# Designing a minibinder against a serine/threonine phosphatase

A phenylalanine, set in a β-strand just after a pair of valines, is the landmark of this site on serine/threonine protein phosphatase 1 from the Terrabacteria group. A second strand rich in isoleucine and an acidic helix also contribute to the surface.

The target sequence, possibly a single domain of the protein: MRRTIIIGDIHGCFDELLELLDEVDIQPDDLLVSVGDLVDRGPAPGAVVRLFRERPNSVVVMGNHERKHVREIFSYAQEITRLQLGDHYAETVEWMRALPYYFENEHVRVVHAAMLSGVPLSHQREEILCGSTRGERELTALFPDSYWHEHYTDTKPVVFGHHLTCSLV

The starting 63-residue minibinder: MSLELDPEDPRTGRPAMAAIIVDDDGSLRLAMAGHRSSPIAILGPEALREAAEELERRLRRRR

Co-folded model of the target and the binder:
Amino acid sequence: MRRTIIIGDIHGCFDELLELLDEVDIQPDDLLVSVGDLVDRGPAPGAVVRLFRERPNSVVVMGNHERKHVREIFSYAQEITRLQLGDHYAETVEWMRALPYYFENEHVRVVHAAMLSGVPLSHQREEILCGSTRGERELTALFPDSYWHEHYTDTKPVVFGHHLTCSLV
Amino acid sequence: MSLELDPEDPRTGRPAMAAIIVDDDGSLRLAMAGHRSSPIAILGPEALREAAEELERRLRRRR
């Protein structure tokens, strides 16, 4: 029996990730899906990335923080992650570059930040899916007085993160 | 400097990492690590509490 376990934003919080996996009694044949934002801010980005890279039954969706590394848009958070990853940084960024912007199976859709109802996933804008600054501006222009999910009319559920992250000072 | 604000467990002020479990029949369940969301905390094994405390210690040392 195969479950799909979808994890919210992790931001390098490896110990919390392990506790959550224990709470759900993760099994080898469970599909583990991350909504993205594996790195930045938290203490152990390398361990988080290794867990997903080494697990065969796993998918990581592109978060805006992975996209910042891929596009070399650096602020304080990315500089710290680069130092934390050390000699593994360049290889890790190449792995991030190949991440999909969405996942879908028969029961659920997964995106990092948002999607537009009525638009096939393959036609969604990457910046909206991952919640980049431009993507957020586009959503605000489309929905100036509401949230994108209030306009979501499809019957298939969408799981997303972006604003549900591990908080660090 | 502008930082993104993240949701926290309102009872503890600590991050709450969440998972959605999609069972084989398509039914959905929520799981969280840490304290229960409002008003109920999910009490995990002792290692969960220790890990949360260790994360706090690491953050304080960084300052």

All structures and binding outcomes here come from computation, and none is measured. Each candidate is built from the best design so far, the current lead, and compared with it. Substituted residues always belong to the binder.

At the start, binder Ala18, Ile20 and Val22 form backbone hydrogen bonds with target Gly8, Ile6 and Thr4, pairing strand with strand.

## Glu8 to Val and Ala18 to Val

Glu8, in a loop, has no lasting contact with the target, while Ala18 sits in the paired strand, bonded to target Gly8. With valine at both, the prediction is essentially unchanged. Val18 keeps the backbone bond, which needs no particular side chain, and Val8 stays clear of the target. Neither is kept.

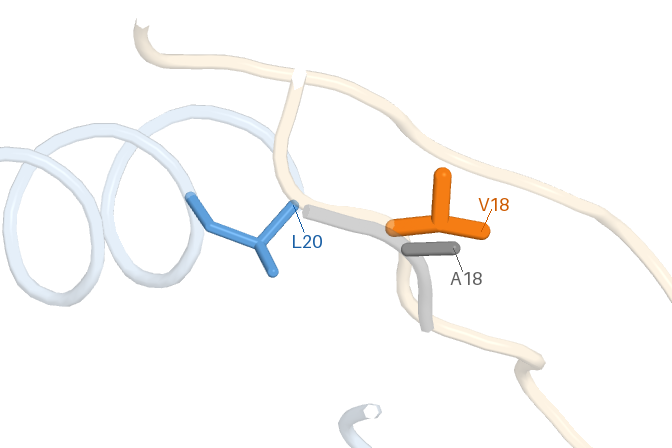
Ala18 to Val near target Leu20, with the old side chain gray, the new one orange and target residues blue. The close-ups each come from a single predicted structure, whose polar contacts are dashed; the description keeps to bonds found in a majority of the models.

## Pro7 to Leu, Glu8 to Val, Ala18 to Val and Glu56 to Ile

The same valines are joined by substitutions at loop Pro7 and helical Glu56, neither of which holds a target contact. The calculation favors this candidate, and it becomes the current lead.

Leu7 now rests against target Leu168, Val8 and Ile56 find no partner, and Val18 loses its hydrogen bond. Since the valines alone were neutral, the new leucine pairing is a plausible source of the gain, though Ile56 may contribute.

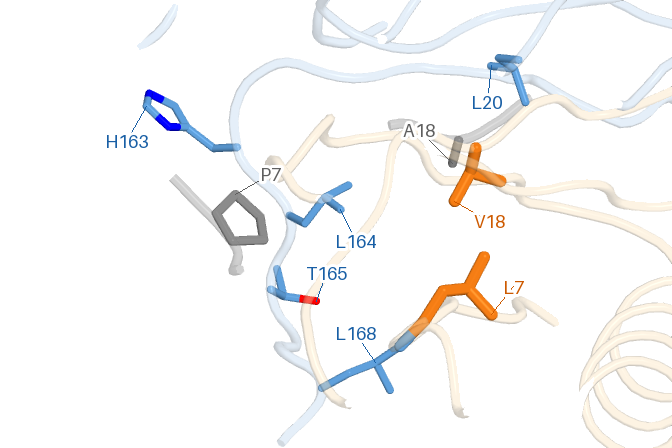
Ala18 to Val and Pro7 to Leu, with target Leu20, His163, Leu164, Thr165 and Leu168.

## Gly34 to Arg and Ala41 to Trp

Both positions lie in a loop. The backbone of Gly34 hydrogen-bonds to target Glu19, and Ala41 both touches target Phe160 and pairs with its backbone. This candidate comes out behind in the prediction and is dropped.

Arg34 only grazes Glu19, Trp41 is off the target, and neighboring binder Ile40 loses target Ile6 and Ile7. The loop seems to come loose without adequate replacement contacts.

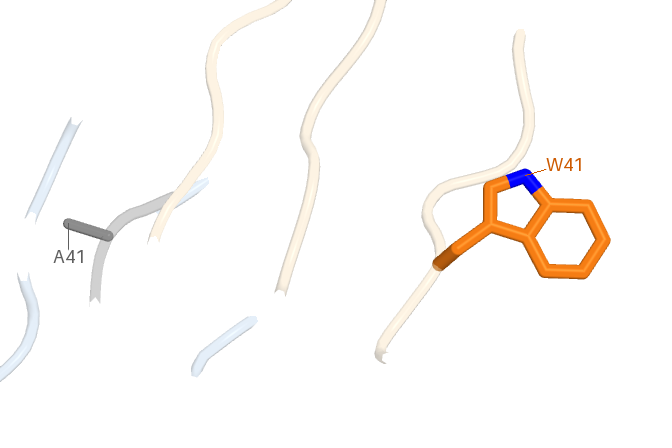
Ala41 to Trp, with the old binder laid onto the new pose and no target residue close enough to draw.

## Leu7 to Ala and Ile21 to Gln

Leu7 contacts target Leu168, and Ile21, in the paired strand, lies against target Arg3, Ile5 and Val24. The substitutions are expected to reduce affinity sharply, so the current lead stands.

No reliable bound structure emerges. Shortening one hydrophobic side chain and making another polar probably weakens two nonpolar patches, but their shares cannot be separated.

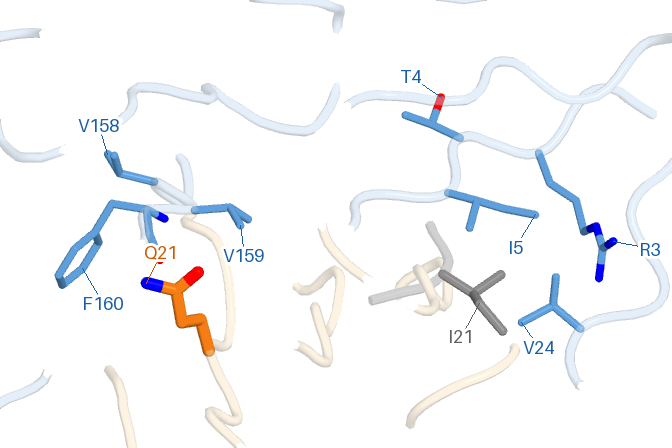
Ile21 to Gln, laid onto the earlier design's pose, among target Arg3, Thr4, Ile5, Val24, Val158, Val159 and Phe160.

## Val22 to Met and Ile40 to Gln

Strand residue Val22 pairs with target Thr4 and touches His107 and Val108. Loop residue Ile40 covers target Ile6, Ile7, Gly8 and Val159. The calculation strongly disfavors the candidate, which is discarded.

The model cannot place this binder with confidence. Glutamine may be too polar for the patch under Ile40, and methionine lacks the β-branching that suits valine to a strand.

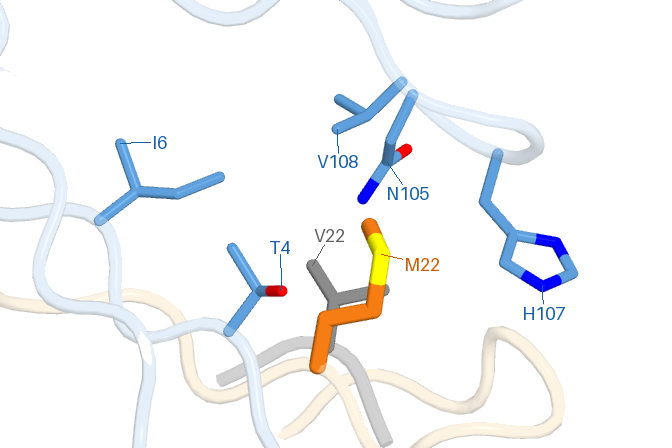
Val22 to Met beside target Thr4, Ile6, Asn105, His107 and Val108.

## Arg11 to Lys and Ile40 to Val

Arg11, in a loop, brushes target Glu23, while Ile40 covers the hydrophobic patch around target Ile6 and Val159. These conservative substitutions are expected to reduce affinity, and they are not retained.

Neither new residue holds a contact, and binder Ile42 slips off target Pro157 and Val159. In this arrangement, the loop may need the full reach of isoleucine to stay seated.

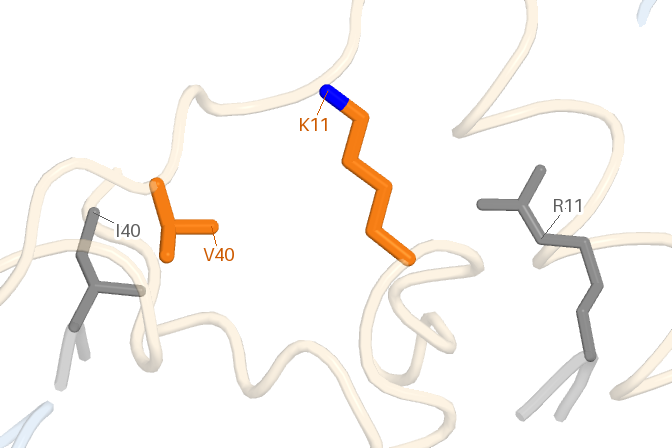
Ile40 to Val and Arg11 to Lys, with the old binder laid onto the new pose and no target residue within drawing range.

## Arg11 to Met and Leu43 to Glu

Arg11 has only its marginal contact with target Glu23. Loop residue Leu43 nestles among target Trp148, His149, Tyr152 and Phe160 and pairs with the backbone of Val158. The candidate comes out about level in the prediction, leaving the current lead in place.

Both new residues are off the target, and the pose shifts so that binder Met1 and Leu3 hydrogen-bond to target Val158. The binder's N-terminus apparently compensates for the displaced loop.

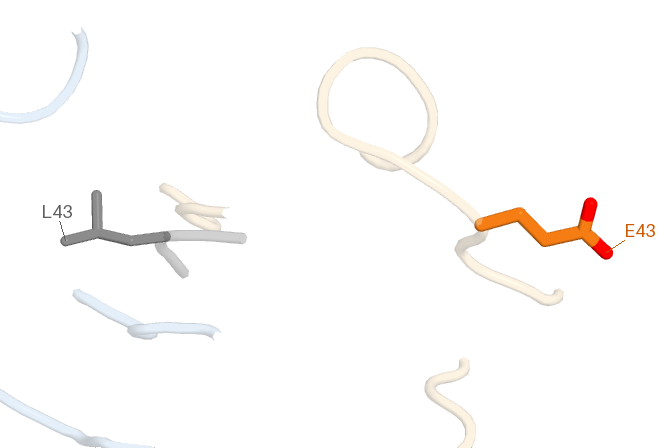
Leu43 to Glu, with the old binder laid onto the new pose and no target residue near enough to show.

## Met17 to Arg and Gly44 to Asn

Met17, just before the paired strand, touches target Ile7, Glu16, Leu17 and Leu20. Gly44, in a loop, skims target Pro157. The candidate falls far behind in the prediction and is set aside.

There is no dependable pose to inspect. Arginine puts a charge at a largely nonpolar contact, and replacing glycine restricts the backbone, but this pair cannot show which matters.

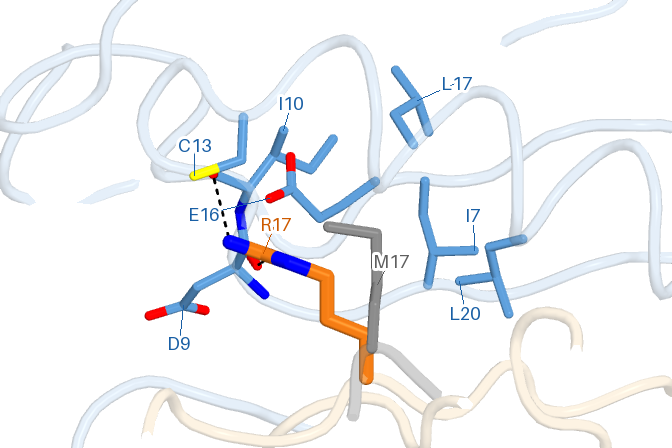
Met17 to Arg among target Ile7, Asp9, Ile10, Cys13, Glu16, Leu17 and Leu20.

## Ile21 to Val, Ala31 to Pro, Ile42 to Phe and Arg62 to Lys

Ile21 contacts target Arg3, Ile5 and Val24, and strand residue Ala31 lightly touches target Leu20, Glu23 and Val24. Loop Ile42 rests on target Pro157 and Val159, while helical Arg62 forms a salt bridge with target Glu23. The combination is disfavored by the calculation and goes no further.

In a shifted pose, Val21 keeps Ile5 and Val24, and Pro31 meets Val24, but Phe42 and Lys62 lose their partners. Those losses could explain the result, although no single substitution is isolated.

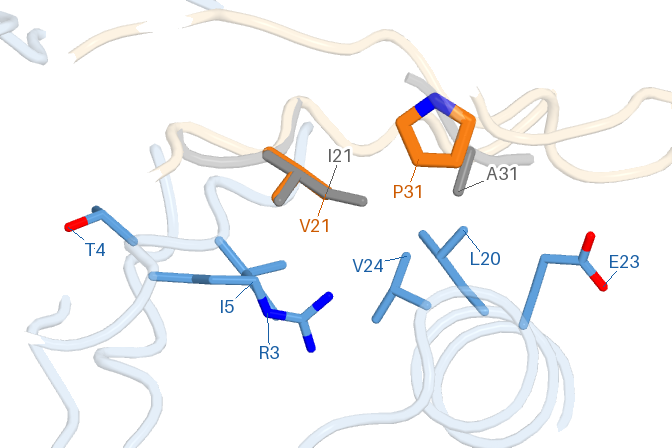
Ile21 to Val and Ala31 to Pro, with target Arg3, Thr4, Ile5, Leu20, Glu23 and Val24.

## Ser2 to Ala and Glu4 to Pro

In the binder's first strand, Ser2 just reaches target His149, and Glu4 lies against target Cys166. The pair is expected to enhance affinity, and both enter the current lead.

Ala2 settles against target His149 and Phe160, while Pro4 makes only glancing contacts with target Leu164, Cys166 and Leu168. A methyl group probably suits the aromatic surface better than a hydroxyl, and proline may stiffen the segment.

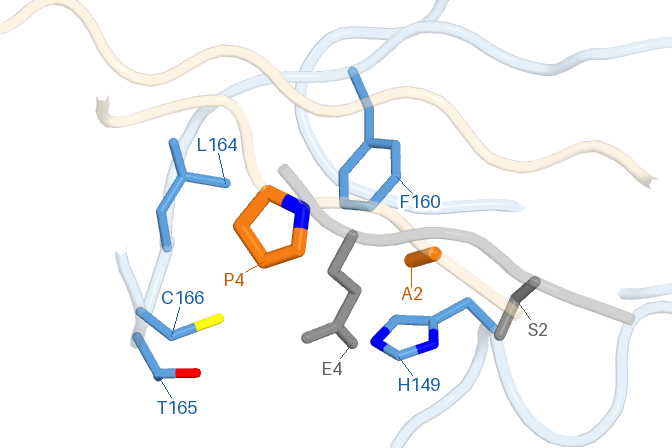
Glu4 to Pro and Ser2 to Ala near target His149, Phe160, Leu164, Thr165 and Cys166.

## Met32 to Ile and Leu48 to Tyr

Strand residue Met32 grazes target Leu20 and Glu23, and helical Leu48 has no persistent target contact. The candidate comes out behind in the prediction, so neither substitution is adopted.

Ile32 grazes the same residues, and Tyr48 reaches target Pro157. However, binder Ala2 loses target Phe160, and binder Arg11 loses a salt bridge to target Glu23. These indirect losses may outweigh the added contact.

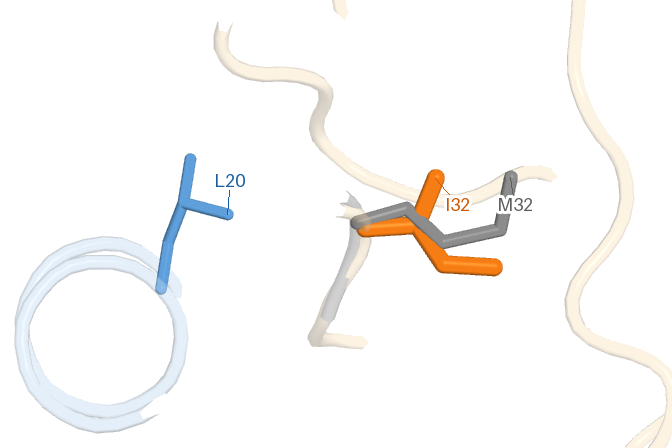
Met32 to Ile beside target Leu20.

## Met32 to Ile and Ala41 to Pro

Met32 lies at the fringe of target Leu20 and Glu23, while Ala41 touches and hydrogen-bonds to target Phe160. The calculation shows no real preference, and the current lead remains.

Ile32 stays peripheral. Pro41, which has no backbone NH to donate, leaves the target, and the pose shifts to pair binder Met1 and Leu3 with target Val158. Losing this loop contact seems tolerable when the N-terminus takes over.

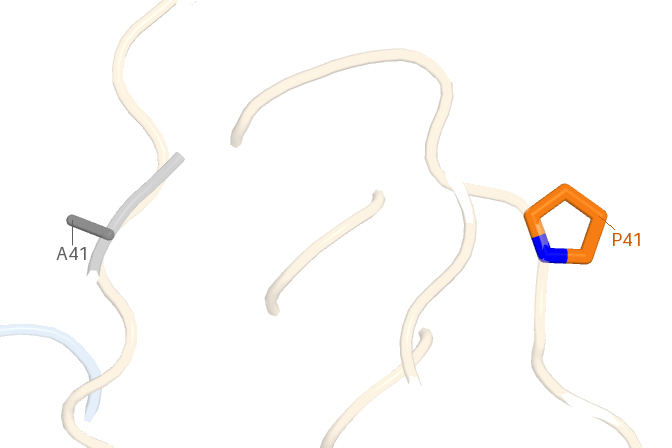
Ala41 to Pro, with the old binder laid onto the new pose and no target residue close enough to appear.

## Leu43 to Asp and Leu48 to Tyr

Leu43 touches target Trp148, His149 and Tyr152 and pairs with Val158, whereas Leu48 has no stable partner. This candidate comes out ahead in the prediction and becomes the current lead.

Neither new side chain steadily contacts the target. Instead the pose shifts: binder Met1 and Leu3 hydrogen-bond to target Val158, and Leu3 meets target Val159. As with glutamate, a charge at position 43 probably makes the loop yield to the N-terminus. The similar earlier shifts were neutral, so the shift alone does not explain the gain.

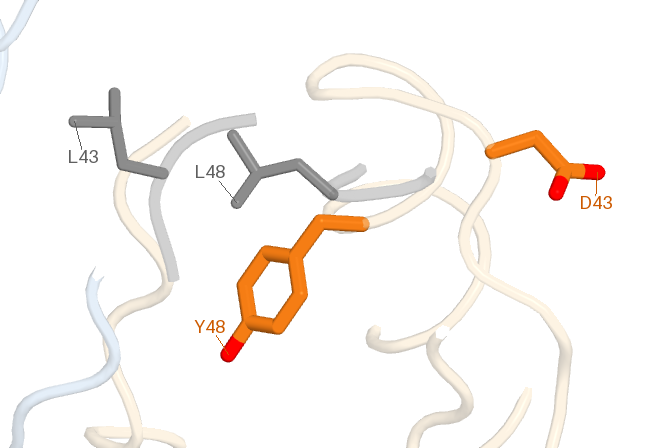
Leu43 to Asp and Leu48 to Tyr, with the old binder laid onto the new pose and no target residue near enough to draw.

## Met17 to Arg and His35 to Asn

Met17 now lies against target Ile10, Glu16, Leu17 and Leu20, and loop residue His35 skims target Glu19. The substitutions are favored by the calculation, and both are carried forward.

Arg17 hydrogen-bonds to the backbone of target Asp9 and touches Glu16, while the backbone of Asn35 bonds to target Glu23. Arginine plausibly suits these acidic surroundings. Its earlier poor showing may therefore reflect the accompanying Asn44 or the different pose.

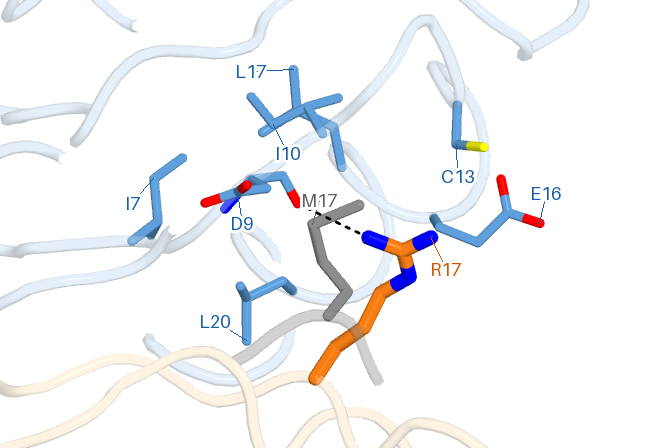
Met17 to Arg, surrounded by target Ile7, Asp9, Ile10, Cys13, Glu16, Leu17 and Leu20.

## Ile20 to Leu and Tyr48 to Ile

Strand residue Ile20 pairs with target Ile6 and touches Val159. In the current lead, Tyr48 rests on target Leu168. A large reduction in affinity is expected, and the candidate is rejected.

Leu20 keeps the old contacts and adds one with the Ile6 side of the strand, but Ile48 loses Leu168 and binder Ala2 loses target Phe160. Lost tyrosine reach or β-branching at position 20 may matter, though the contacts hardly explain so large a drop.

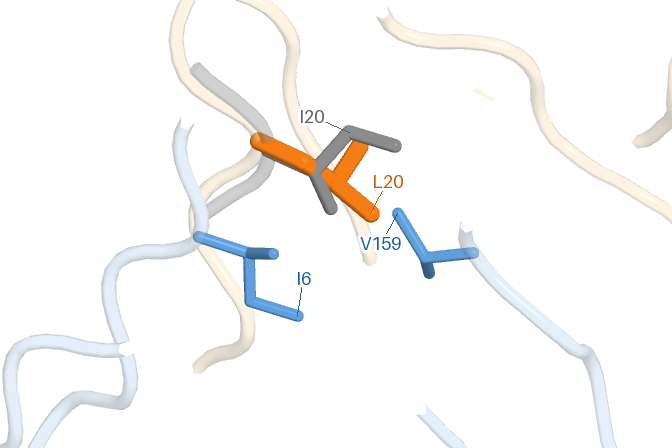
Ile20 to Leu with target Ile6 and Val159.

## Leu3 to Phe and Gly34 to Gln

Leu3, in the first strand, pairs with target Val158 and Phe160 and touches Val159. The backbone of Gly34 now bonds to target Glu23. Expected affinity is about the same, so neither substitution is kept.

The backbone bonds survive, Phe3 adds target Pro157, and Gln34 hydrogen-bonds to target Glu19. Binder Met1 and Ala33 lose those same respective partners, suggesting an even trade.

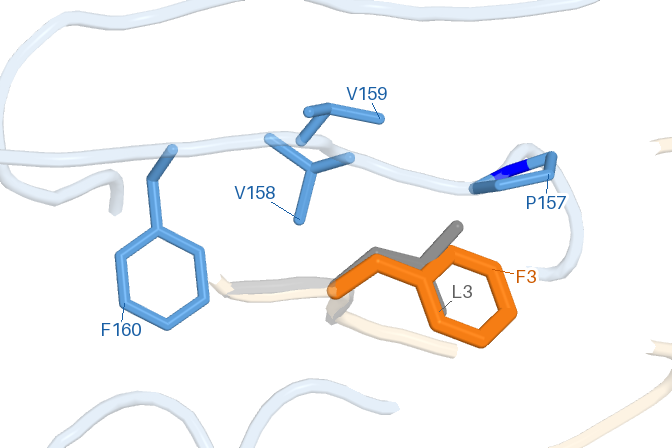
Leu3 to Phe beside target Pro157, Val158, Val159 and Phe160.

## What this target wants from a binder

The best design overall is the candidate that introduced Arg17 and Asn35. It also carries Ala2, Pro4, Leu7, Val8, Val18, Asp43, Tyr48 and Ile56, and it comes out far ahead of the start in the prediction, with a confidently modelled interface.

Its sequence: MALPLDLVDPRTGRPARVAIIVDDDGSLRLAMAGNRSSPIAIDGPEAYREAAEELIRRLRRRR

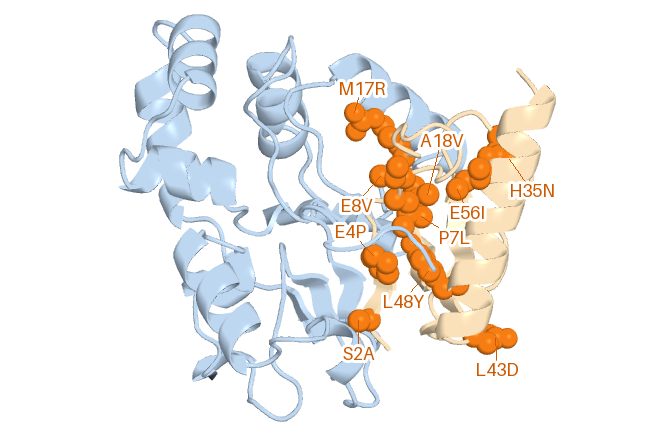
The whole final complex, with the target pale blue, the binder pale orange and side chains that differ from the start as orange spheres.

The predictions favor backbone pairing along two target strands: binder Met1, Leu3 and Leu5 with target Val158 and Phe160, and binder Ile20 and Val22 with target Ile6 and Thr4. They favor β-branched hydrophobic residues at binder positions 20 to 22, small nonpolar Ala2 against the target's aromatic cluster, and sizable Leu7 and Tyr48 on target Leu168. On the acidic side, they favor binder Arg17 near target Asp9 and Glu16, and backbone bonds from binder residues 34 to 36 to target Glu23.

They argue against polar or reshaped side chains in the central paired strand, and against loosening the loop at binder positions 40 to 43 unless another segment takes its place. Because substitutions came in groups, these preferences are inferences, and each should be weighed in the pose where it will be used.